Client: The target is a peptidase S24/S26A/S26B/S26C domain-containing protein.

Target sequence: MLKSKHTEEPQIEVKPIHQPRSTEKKEETQVVYLYDFEASAGLRALFDNNRQNIIDTIKIPNLPKCDGAIHIVGDSMYPLLKSGDIILYKQMPLDINNLLYGEMYLLSYDIDGDDYIVVKYIRKSEKGEPFVTLGSENPAHAPRDIDFRRITALALVKASVRINCMI

Starting minibinder: MNLRLKSPQRSKDGKKVRVVVYDADNPGLQIEIIFFDVEDARDFLRGNLRSYAGPEASEIFLEKFFNQ

Modelled complex:
């Protein structure tokens, strides 16, 4: 059995709290890759080909299972989520019947060939299916109905991580 | 590393849990985690509280926090 205890840990930006240093037993901790979304050709591309865009890793014990992480996009979730925050996401199928209404999603949608990437709550639309309402924490962002069929990539936001440096 | 948890906070709508984690040996660095699923938060707290508080105290805290 090959153990990679000395070189397998990603070293770019290891969070000190999730990496115990002792002779105590070391539990297997999910490695969550932090991707450089800005270097990707879009959210679907990031979901399909993620090996080339890794900035760092997150190894915090007992985090929910997820498919990756990125820094927050836009300010639609301000002040709940702020610039520099990291969101952990789990990819979801593009199926309106499986939506968890009221939950926070990372998604992309297409309007006339232009791709838009947002973090929003998805709520039921008063227009009914196939429309959904994209909502925000930030009141500067008005709710917006979209046709669910315009969504090109979809992921549930499982958690956010904010690193604070105190004095 | 001596991991500590600050008292977690539940959002007003009951759907989010905020947890702050820090290394007691390096308390100037803190990590704030918001869980968007209460069961994910429960699992996180259970796994990390048991490691330093023991299983009995951890379960009593979890029962009070999540059922209140």
């Amino acid at each position: 059995m090959l153990k990679s205890k000395h070189t397998e840990e990603p070293q770019i930006e290891v969070k000190p709290i999730h990496q115990p240093r002792s002779t105590e037993k070391k539990e297997e901790t999910q490695v969550v890759y932090l991707y450089d979304f800005e270097a990707s050709a879009g959210l679907r591309a990031l979901f399909d080909n993620n090996r080339q865009n890794i900035i760092d890793t997150i190894k915090i014990p007992n985090l929910p299972k997820c498919d990756g992480a990125i820094h927050i996009v836009g300010d639609s979730m301000y002040p709940l989520l702020k610039s520099g925050d990291i969101i952990l996401y789990k990819q979801m199928p593009l199926d309106i019947n499986n939506l968890l209404y009221g939950e926070m999603y990372l998604l992309s949608y297409d309007i006339d060939g232009d791709d838009y990437i947002v973090v929003k709550y998805i709520r039921k639309s008063e227009k009914g299916e196939p429309f959904v309402t994209l909502g925000s924490e930030n009141p500067a962002h008005a709710p917006r109905d979209i046709d669910f069929r315009r969504i090109t990539a979809l992921a549930l936001v499982k958690a956010s991580v904010r690193i604070n440096c105190m004095i | 590393m001596n991991l500590r948890l600050k008292s977690p906070q539940r959002s007003k709508d009951g759907k989010k849990v905020r947890v702050v984690v820090y290394d007691a040996d390096n308390p100037g660095l803190q990590i704030e985690i918001i869980f968007f699923d209460v069961e994910d938060a429960r699992d996180f707290l259970r796994g990390n509280l048991r490691s330093y508080a023991g299983p009995e105290a951890s379960e009593i805290f979890l029962e009070k926090f999540f059922n209140q």

Consultant: Every structure and binding outcome here is a computed prediction, not an experimental measurement.

Client: Can the binder mutant with Val21→Ile, Phe36→Gln and Phe44→Asn out-bind the starting design?

Consultant: No, it is predicted to fall short. Gln36 keeps the backbone hydrogen bond to target Lys158 but loses Ala159. Asn44 trades packing against target Ile60 and Leu63 for backbone hydrogen bonds nearby, while Ile21 makes no lasting contact. Losing aromatic packing may be the cost.

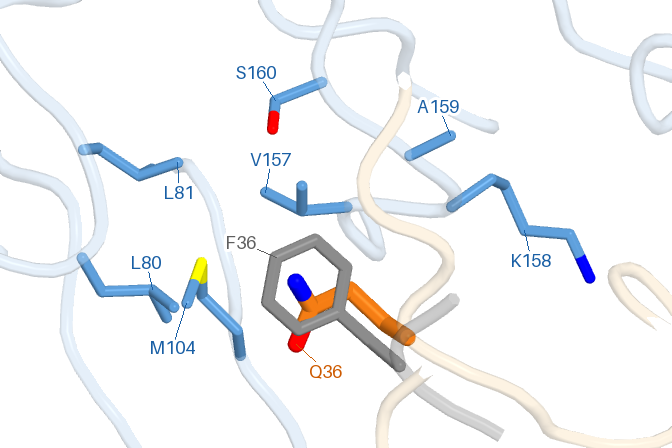
Phe36→Gln near target Met104, Val157, Lys158 and Ala159, with the old side chain gray, the new one orange and target residues blue. Here and below, any dashes link polar atoms that lie close in one sampled model; the text follows the consensus of the predictions, so the two can differ.

Client: Do Glu32→Asn, Phe36→Pro and Asp43→Glu together tend to improve or spoil binding?

Consultant: Neither, in the prediction. Asn32 loses the salt bridge to target Arg162. Pro36, lacking an amide hydrogen, loses the bond to target Lys158 but retains Met104 and Val157. Glu43 still only grazes target Asn62. The binder shifts, and new packing elsewhere may compensate.

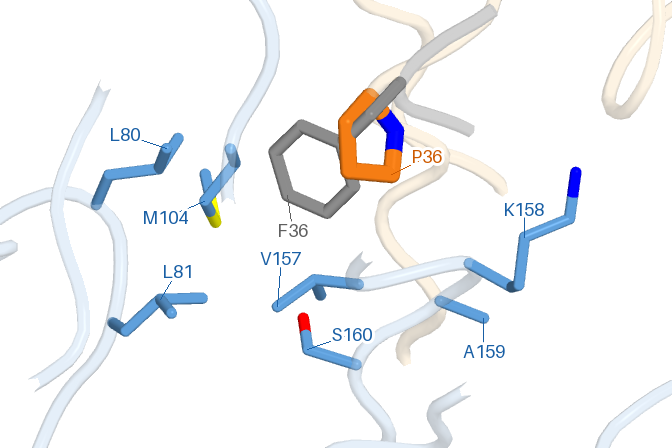
Phe36→Pro near target Met104, Val157 and Lys158.

Client: After Tyr22→Arg, does the binder bind more or less avidly?

Consultant: Predicted binding looks unchanged. This strand position goes from no lasting contact to brushing target Met166, so it probably matters little.

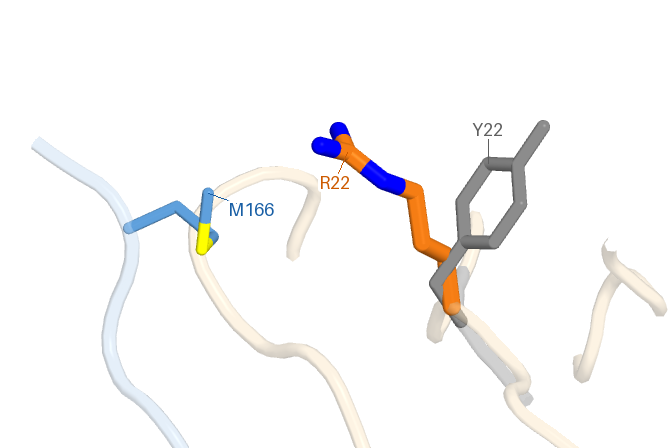
Tyr22→Arg near target Met166, with the old binder overlaid on the new pose.

Client: True or false: Gly28→Leu with Phe36→Ile would outperform the running best.

Consultant: False, the two are predicted to tie. Leu28, in a loop, adds packing to its backbone bond with target Met166. Ile36 loses target Ala159 but keeps Met104, Val157 and Lys158. The effects could cancel, or both be small.

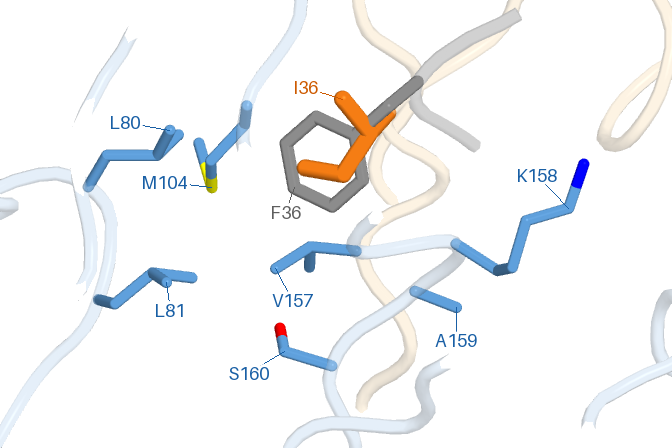
Phe36→Ile near target Met104, Val157, Lys158 and Ala159.

Client: Is it correct that Leu29→Gln with Phe44→Arg outperforms the running best?

Consultant: Incorrect; it is predicted to bind far worse. Gln29 settles against target Ile163, but Arg44, on the first helix, trades target Ile60 for Pro64, and binder Asn48 loses its hydrogen bonds. A charge may suit this largely nonpolar loop poorly.

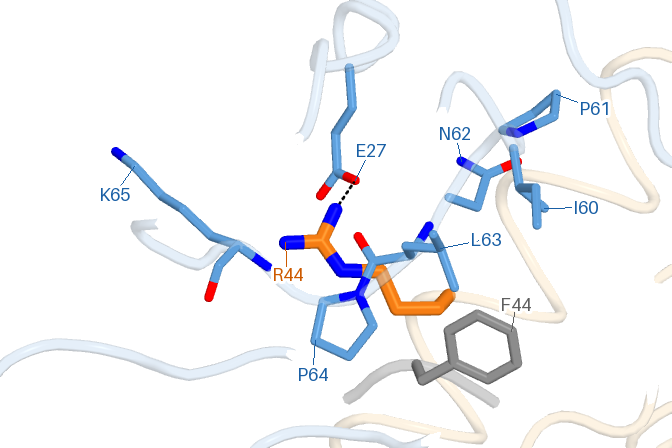
Phe44→Arg beside the target loop from Ile60 to Lys65.

Client: Can Gly28→Asn with Ser58→Thr out-bind the running best?

Consultant: Yes, by the prediction, and it becomes the running best. Asn28 keeps the backbone bond to target Met166 and adds packing there. Position 58, on the second helix, stays clear of the target. The pose also shifts, so the credit is uncertain.

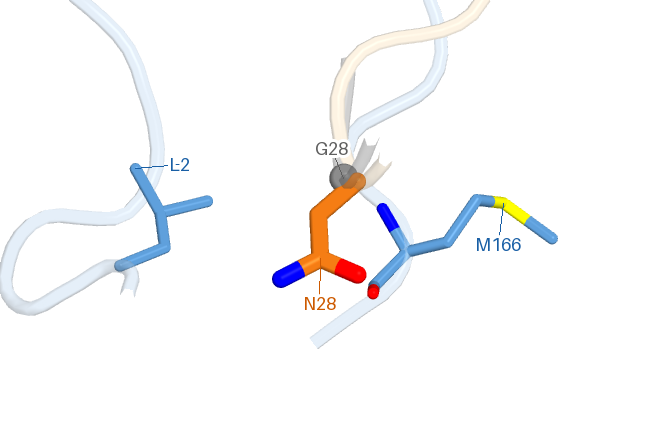
Gly28→Asn near target Leu2 and Met166, with the old binder overlaid.

Client: Could you tell me whether Ala53→Arg tends to improve or spoil binding?

Consultant: It is predicted to improve it, and is carried forward. Neither side chain at this helix position steadily touches the target, so the effect seems indirect. Binder Met1 gains target Ile60 and Pro61, and binder Phe36 gains Leu80, although binder Phe44 leaves Ile60.

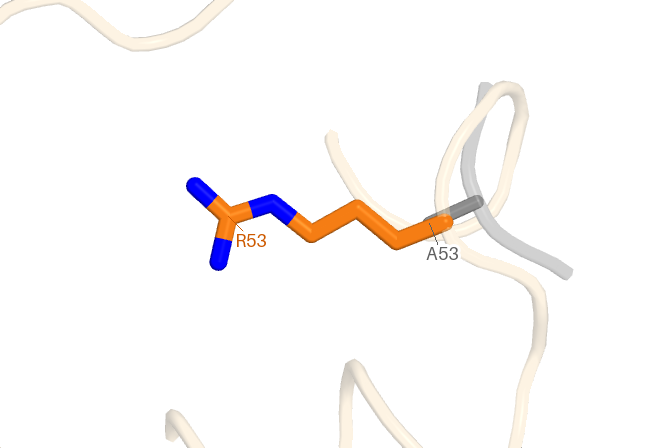
Ala53→Arg, with no target residue close enough to draw.

Client: After Val21→Ile and Gln30→Glu, is binding more or less avid?

Consultant: Less avid, the model suggests. Like glutamine, Glu30 bonds to the backbone of target Asn164 and packs against Met166. Ile21 now grazes target Ile60, which binder Met1 and Ile31 leave as Ile33 and Phe44 arrive. That rearrangement may be unfavorable.

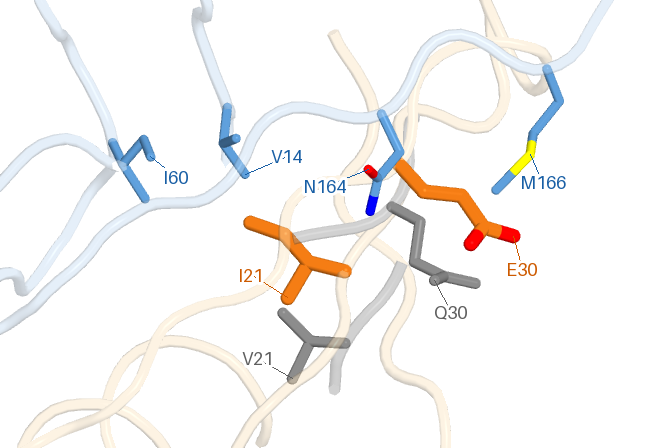
Gln30→Glu and Val21→Ile near target Ile60, Asn164 and Met166.

Client: True or false: Leu29→Phe, Glu32→Asp and Ile34→Val together would outperform the running best.

Consultant: False, the mutant is expected to underperform. Phe29 stays at the margin. Asp32 and Val34 keep their backbone bonds, but these shorter side chains lose the salt bridge to target Arg162 and the packing on Leu80, respectively. Reach may matter along this strand.

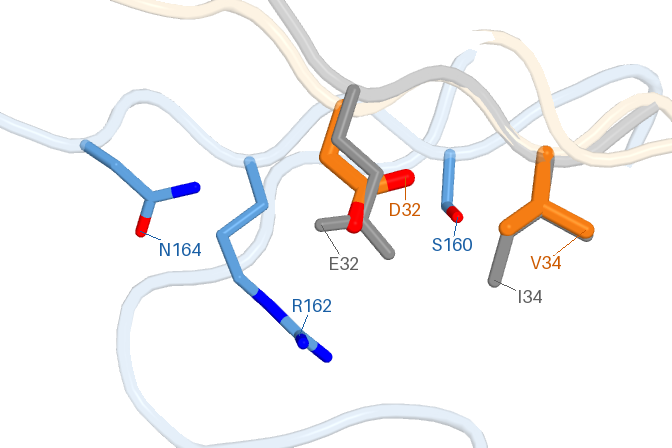
Ile34→Val and Glu32→Asp near target Ser160, Arg162 and Asn164, with the old binder overlaid.

Client: Is it correct that Gln30→Glu alone outperforms the running best?

Consultant: Incorrect; predicted binding is on par. Contacts with target Asn164 and Met166 persist, which casts suspicion on Val21→Ile for the pair's earlier loss.

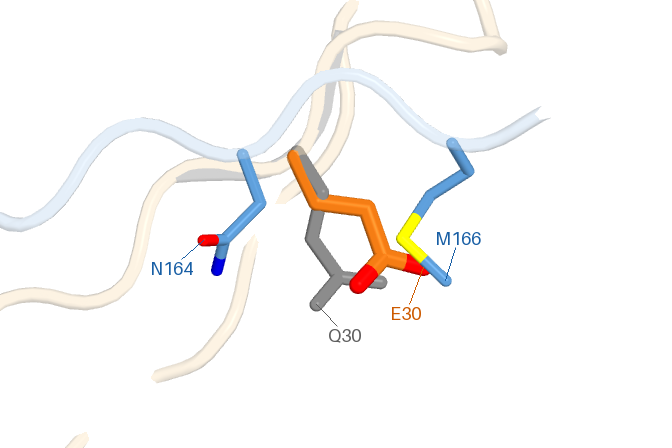
Gln30→Glu near target Asn164 and Met166, with the old binder overlaid.

Client: Can Val21→Ile alone out-bind the running best?

Consultant: No, it falls short in the prediction. Ile21 again skims target Ile60, and binder Met1 loses Ile60 and Pro61. The extra carbon on the second strand may disturb how the binder sits against that loop.

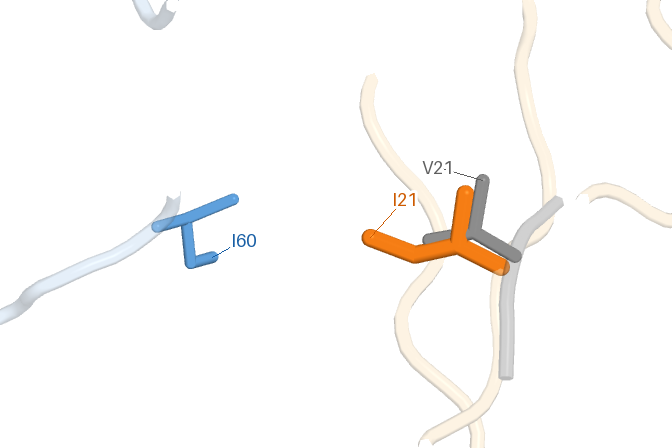
Val21→Ile near target Ile60, with the old binder overlaid.

Client: Do Arg18→Gly, Phe36→Met and Asn48→Asp together tend to improve or spoil binding?

Consultant: They are predicted to spoil it. Gly18 removes a positive charge near target Arg162, but glycine can destabilize a strand. Met36 loses target Leu80, and Asp48 loses the hydrogen bonds to target Pro61 and Asn62. Any of them could contribute.

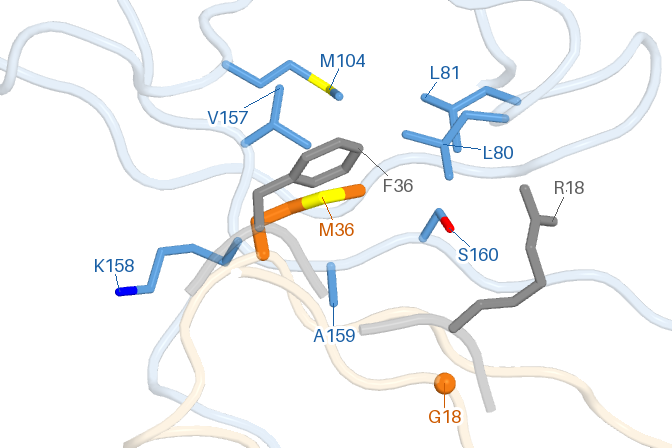
Phe36→Met and Arg18→Gly, with target Leu80, Met104 and Val157 to Ser160.

Client: After Asn28→Gly, is binding more or less avid?

Consultant: Apparently neither, as modelled. Packing on target Met166 disappears while the backbone bond remains. The asparagine side chain therefore seems to add little here, though it stays in the running best.

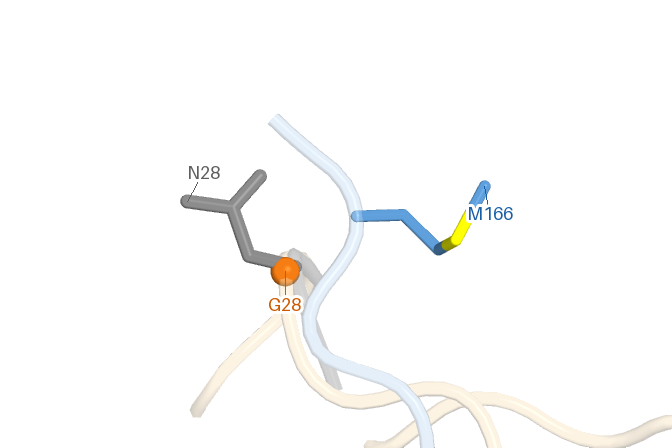
Asn28→Gly near target Met166.

Client: True or false: Glu32→Asp with Phe44→Lys would outperform the running best.

Consultant: False, it is predicted to underperform badly. Asp32 again loses the salt bridge to target Arg162. Lys44 still lies against target Asn62 and Leu63, but puts a flexible, charged chain where a ring was, probably a poor exchange.

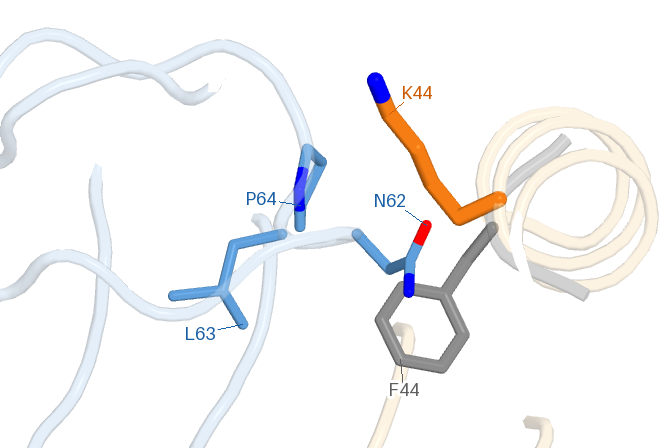
Phe44→Lys near target Asn62, Leu63 and Pro64, with the old binder overlaid.

Client: Is it correct that Leu3→Pro, Asp25→Arg and Asp40→Gln together outperform the running best?

Consultant: Incorrect; predicted binding is much weaker. Neutral Gln40 stays on target Pro64 but loses the salt bridge to Lys158. Pro3 still meets target Pro61, yet may distort the first strand, and Arg25 has no lasting contact. The blame cannot be divided.

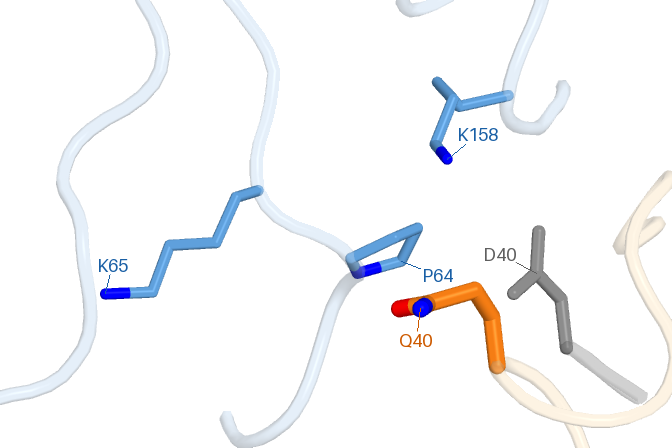
Asp40→Gln near target Pro64, Lys65 and Lys158.

Client: Can Val20→Ile out-bind the running best?

Consultant: No, the prediction is a tie. Neither side chain engages the target. Binder Met1 loses target Ile60 and Pro61 while binder Phe44 and Asn48 pick them up, so the Met1 contacts seem replaceable.

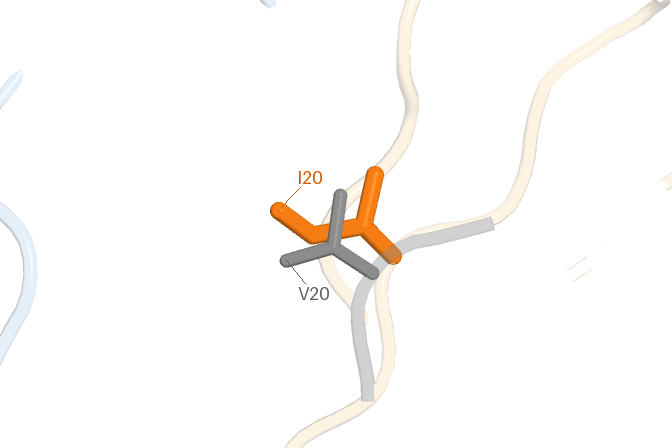
Val20→Ile, with the old binder overlaid and no target residue close enough to draw.

Client: Do Arg18→Met, Asp23→Lys and Asn28→Ser together tend to improve or spoil binding?

Consultant: They tend to spoil it, as computed. Met18 removes the like charge near target Arg162, Lys23 has no steady partner, and Ser28 keeps only the backbone bond to target Met166. Binder Met1 and Ile31 leave target Ile60 as the pose shifts, but the cause is unclear.

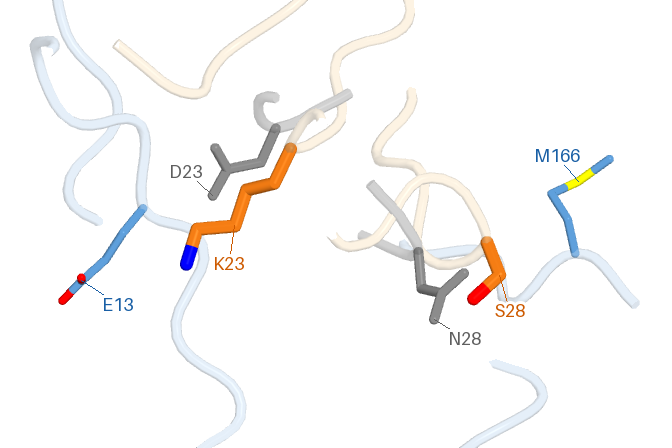
Asn28→Ser and Asp23→Lys near target Glu13 and Met166, with the old binder overlaid.

Client: After Met1→Phe, Arg18→Leu and Phe44→Arg, is binding more or less avid?

Consultant: Less avid, by the prediction. Phe1 preserves packing on target Ile60 and Pro61, and Leu18 is out of contact. Arg44 keeps target Asn62 and Leu63, but binder Asn48 loses its hydrogen bonds. Replacing the ring with a charge is again a suspect.

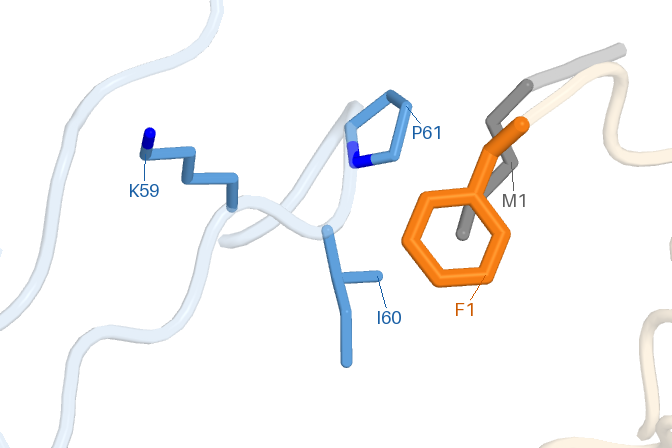
Met1→Phe near target Lys59, Ile60 and Pro61, with the old binder overlaid.

Client: True or false: Pro8→Gln, Gln30→Glu and Asn48→Leu together would outperform the running best.

Consultant: True, in the prediction, so all three are kept. Glu30 retains target Asn164 and Met166, Gln8 is away from the interface, and Leu48 gives up hydrogen bonds to target Pro61 and Asn62. The contacts do not explain the gain. Since Gln30→Glu alone ties, perhaps Gln8 helps the first strand or Leu48 steadies the helix.

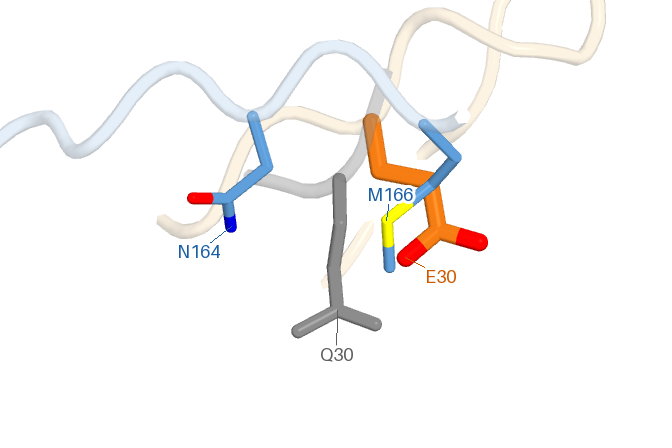
Gln30→Glu near target Asn164 and Met166.

Client: Which design is best overall?

Consultant: That mutant, with a confidently modelled interface and far better predicted binding than the start. It carries Pro8→Gln, Gly28→Asn, Gln30→Glu, Asn48→Leu, Ala53→Arg and Ser58→Thr.

Final sequence: MNLRLKSQQRSKDGKKVRVVVYDADNPNLEIEIIFFDVEDARDFLRGLLRSYRGPEATEIFLEKFFNQ

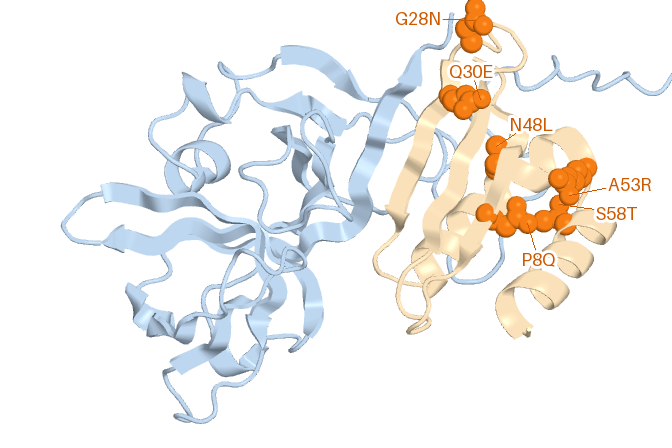
The final complex, target pale blue and binder pale orange, with side chains that differ from the start as orange spheres.

Client: What does this target want from a binder?

Consultant: The predictions favor strand pairing, with the backbone of binder positions 28, 30, 32, 34 and 36 bonded to target Met166, Asn164, Arg162, Ser160 and Lys158, respectively. Nonpolar binder side chains flank it: Ile31, Ile33, Phe35 and Phe44 cover the target's Ile60 to Pro64 loop, Ile34 meets Leu80, and Phe36 lies against Met104 and Val157. Binder Glu32 and Asp40 supply acids for target Arg162 and Lys158.

Positions 28 and 30 seem tolerant. Isoleucine or proline at 36 and asparagine at 32 appear in predicted ties, and the hydrogen bonds at 48 seem dispensable. The predictions disfavor isoleucine at 21 and, on evidence from combined substitutions only, polar or charged residues at 44, aspartate at 32, losing the acid at 40 and replacing Arg18. They also favor arginine at 53, so positions outside the interface deserve attention.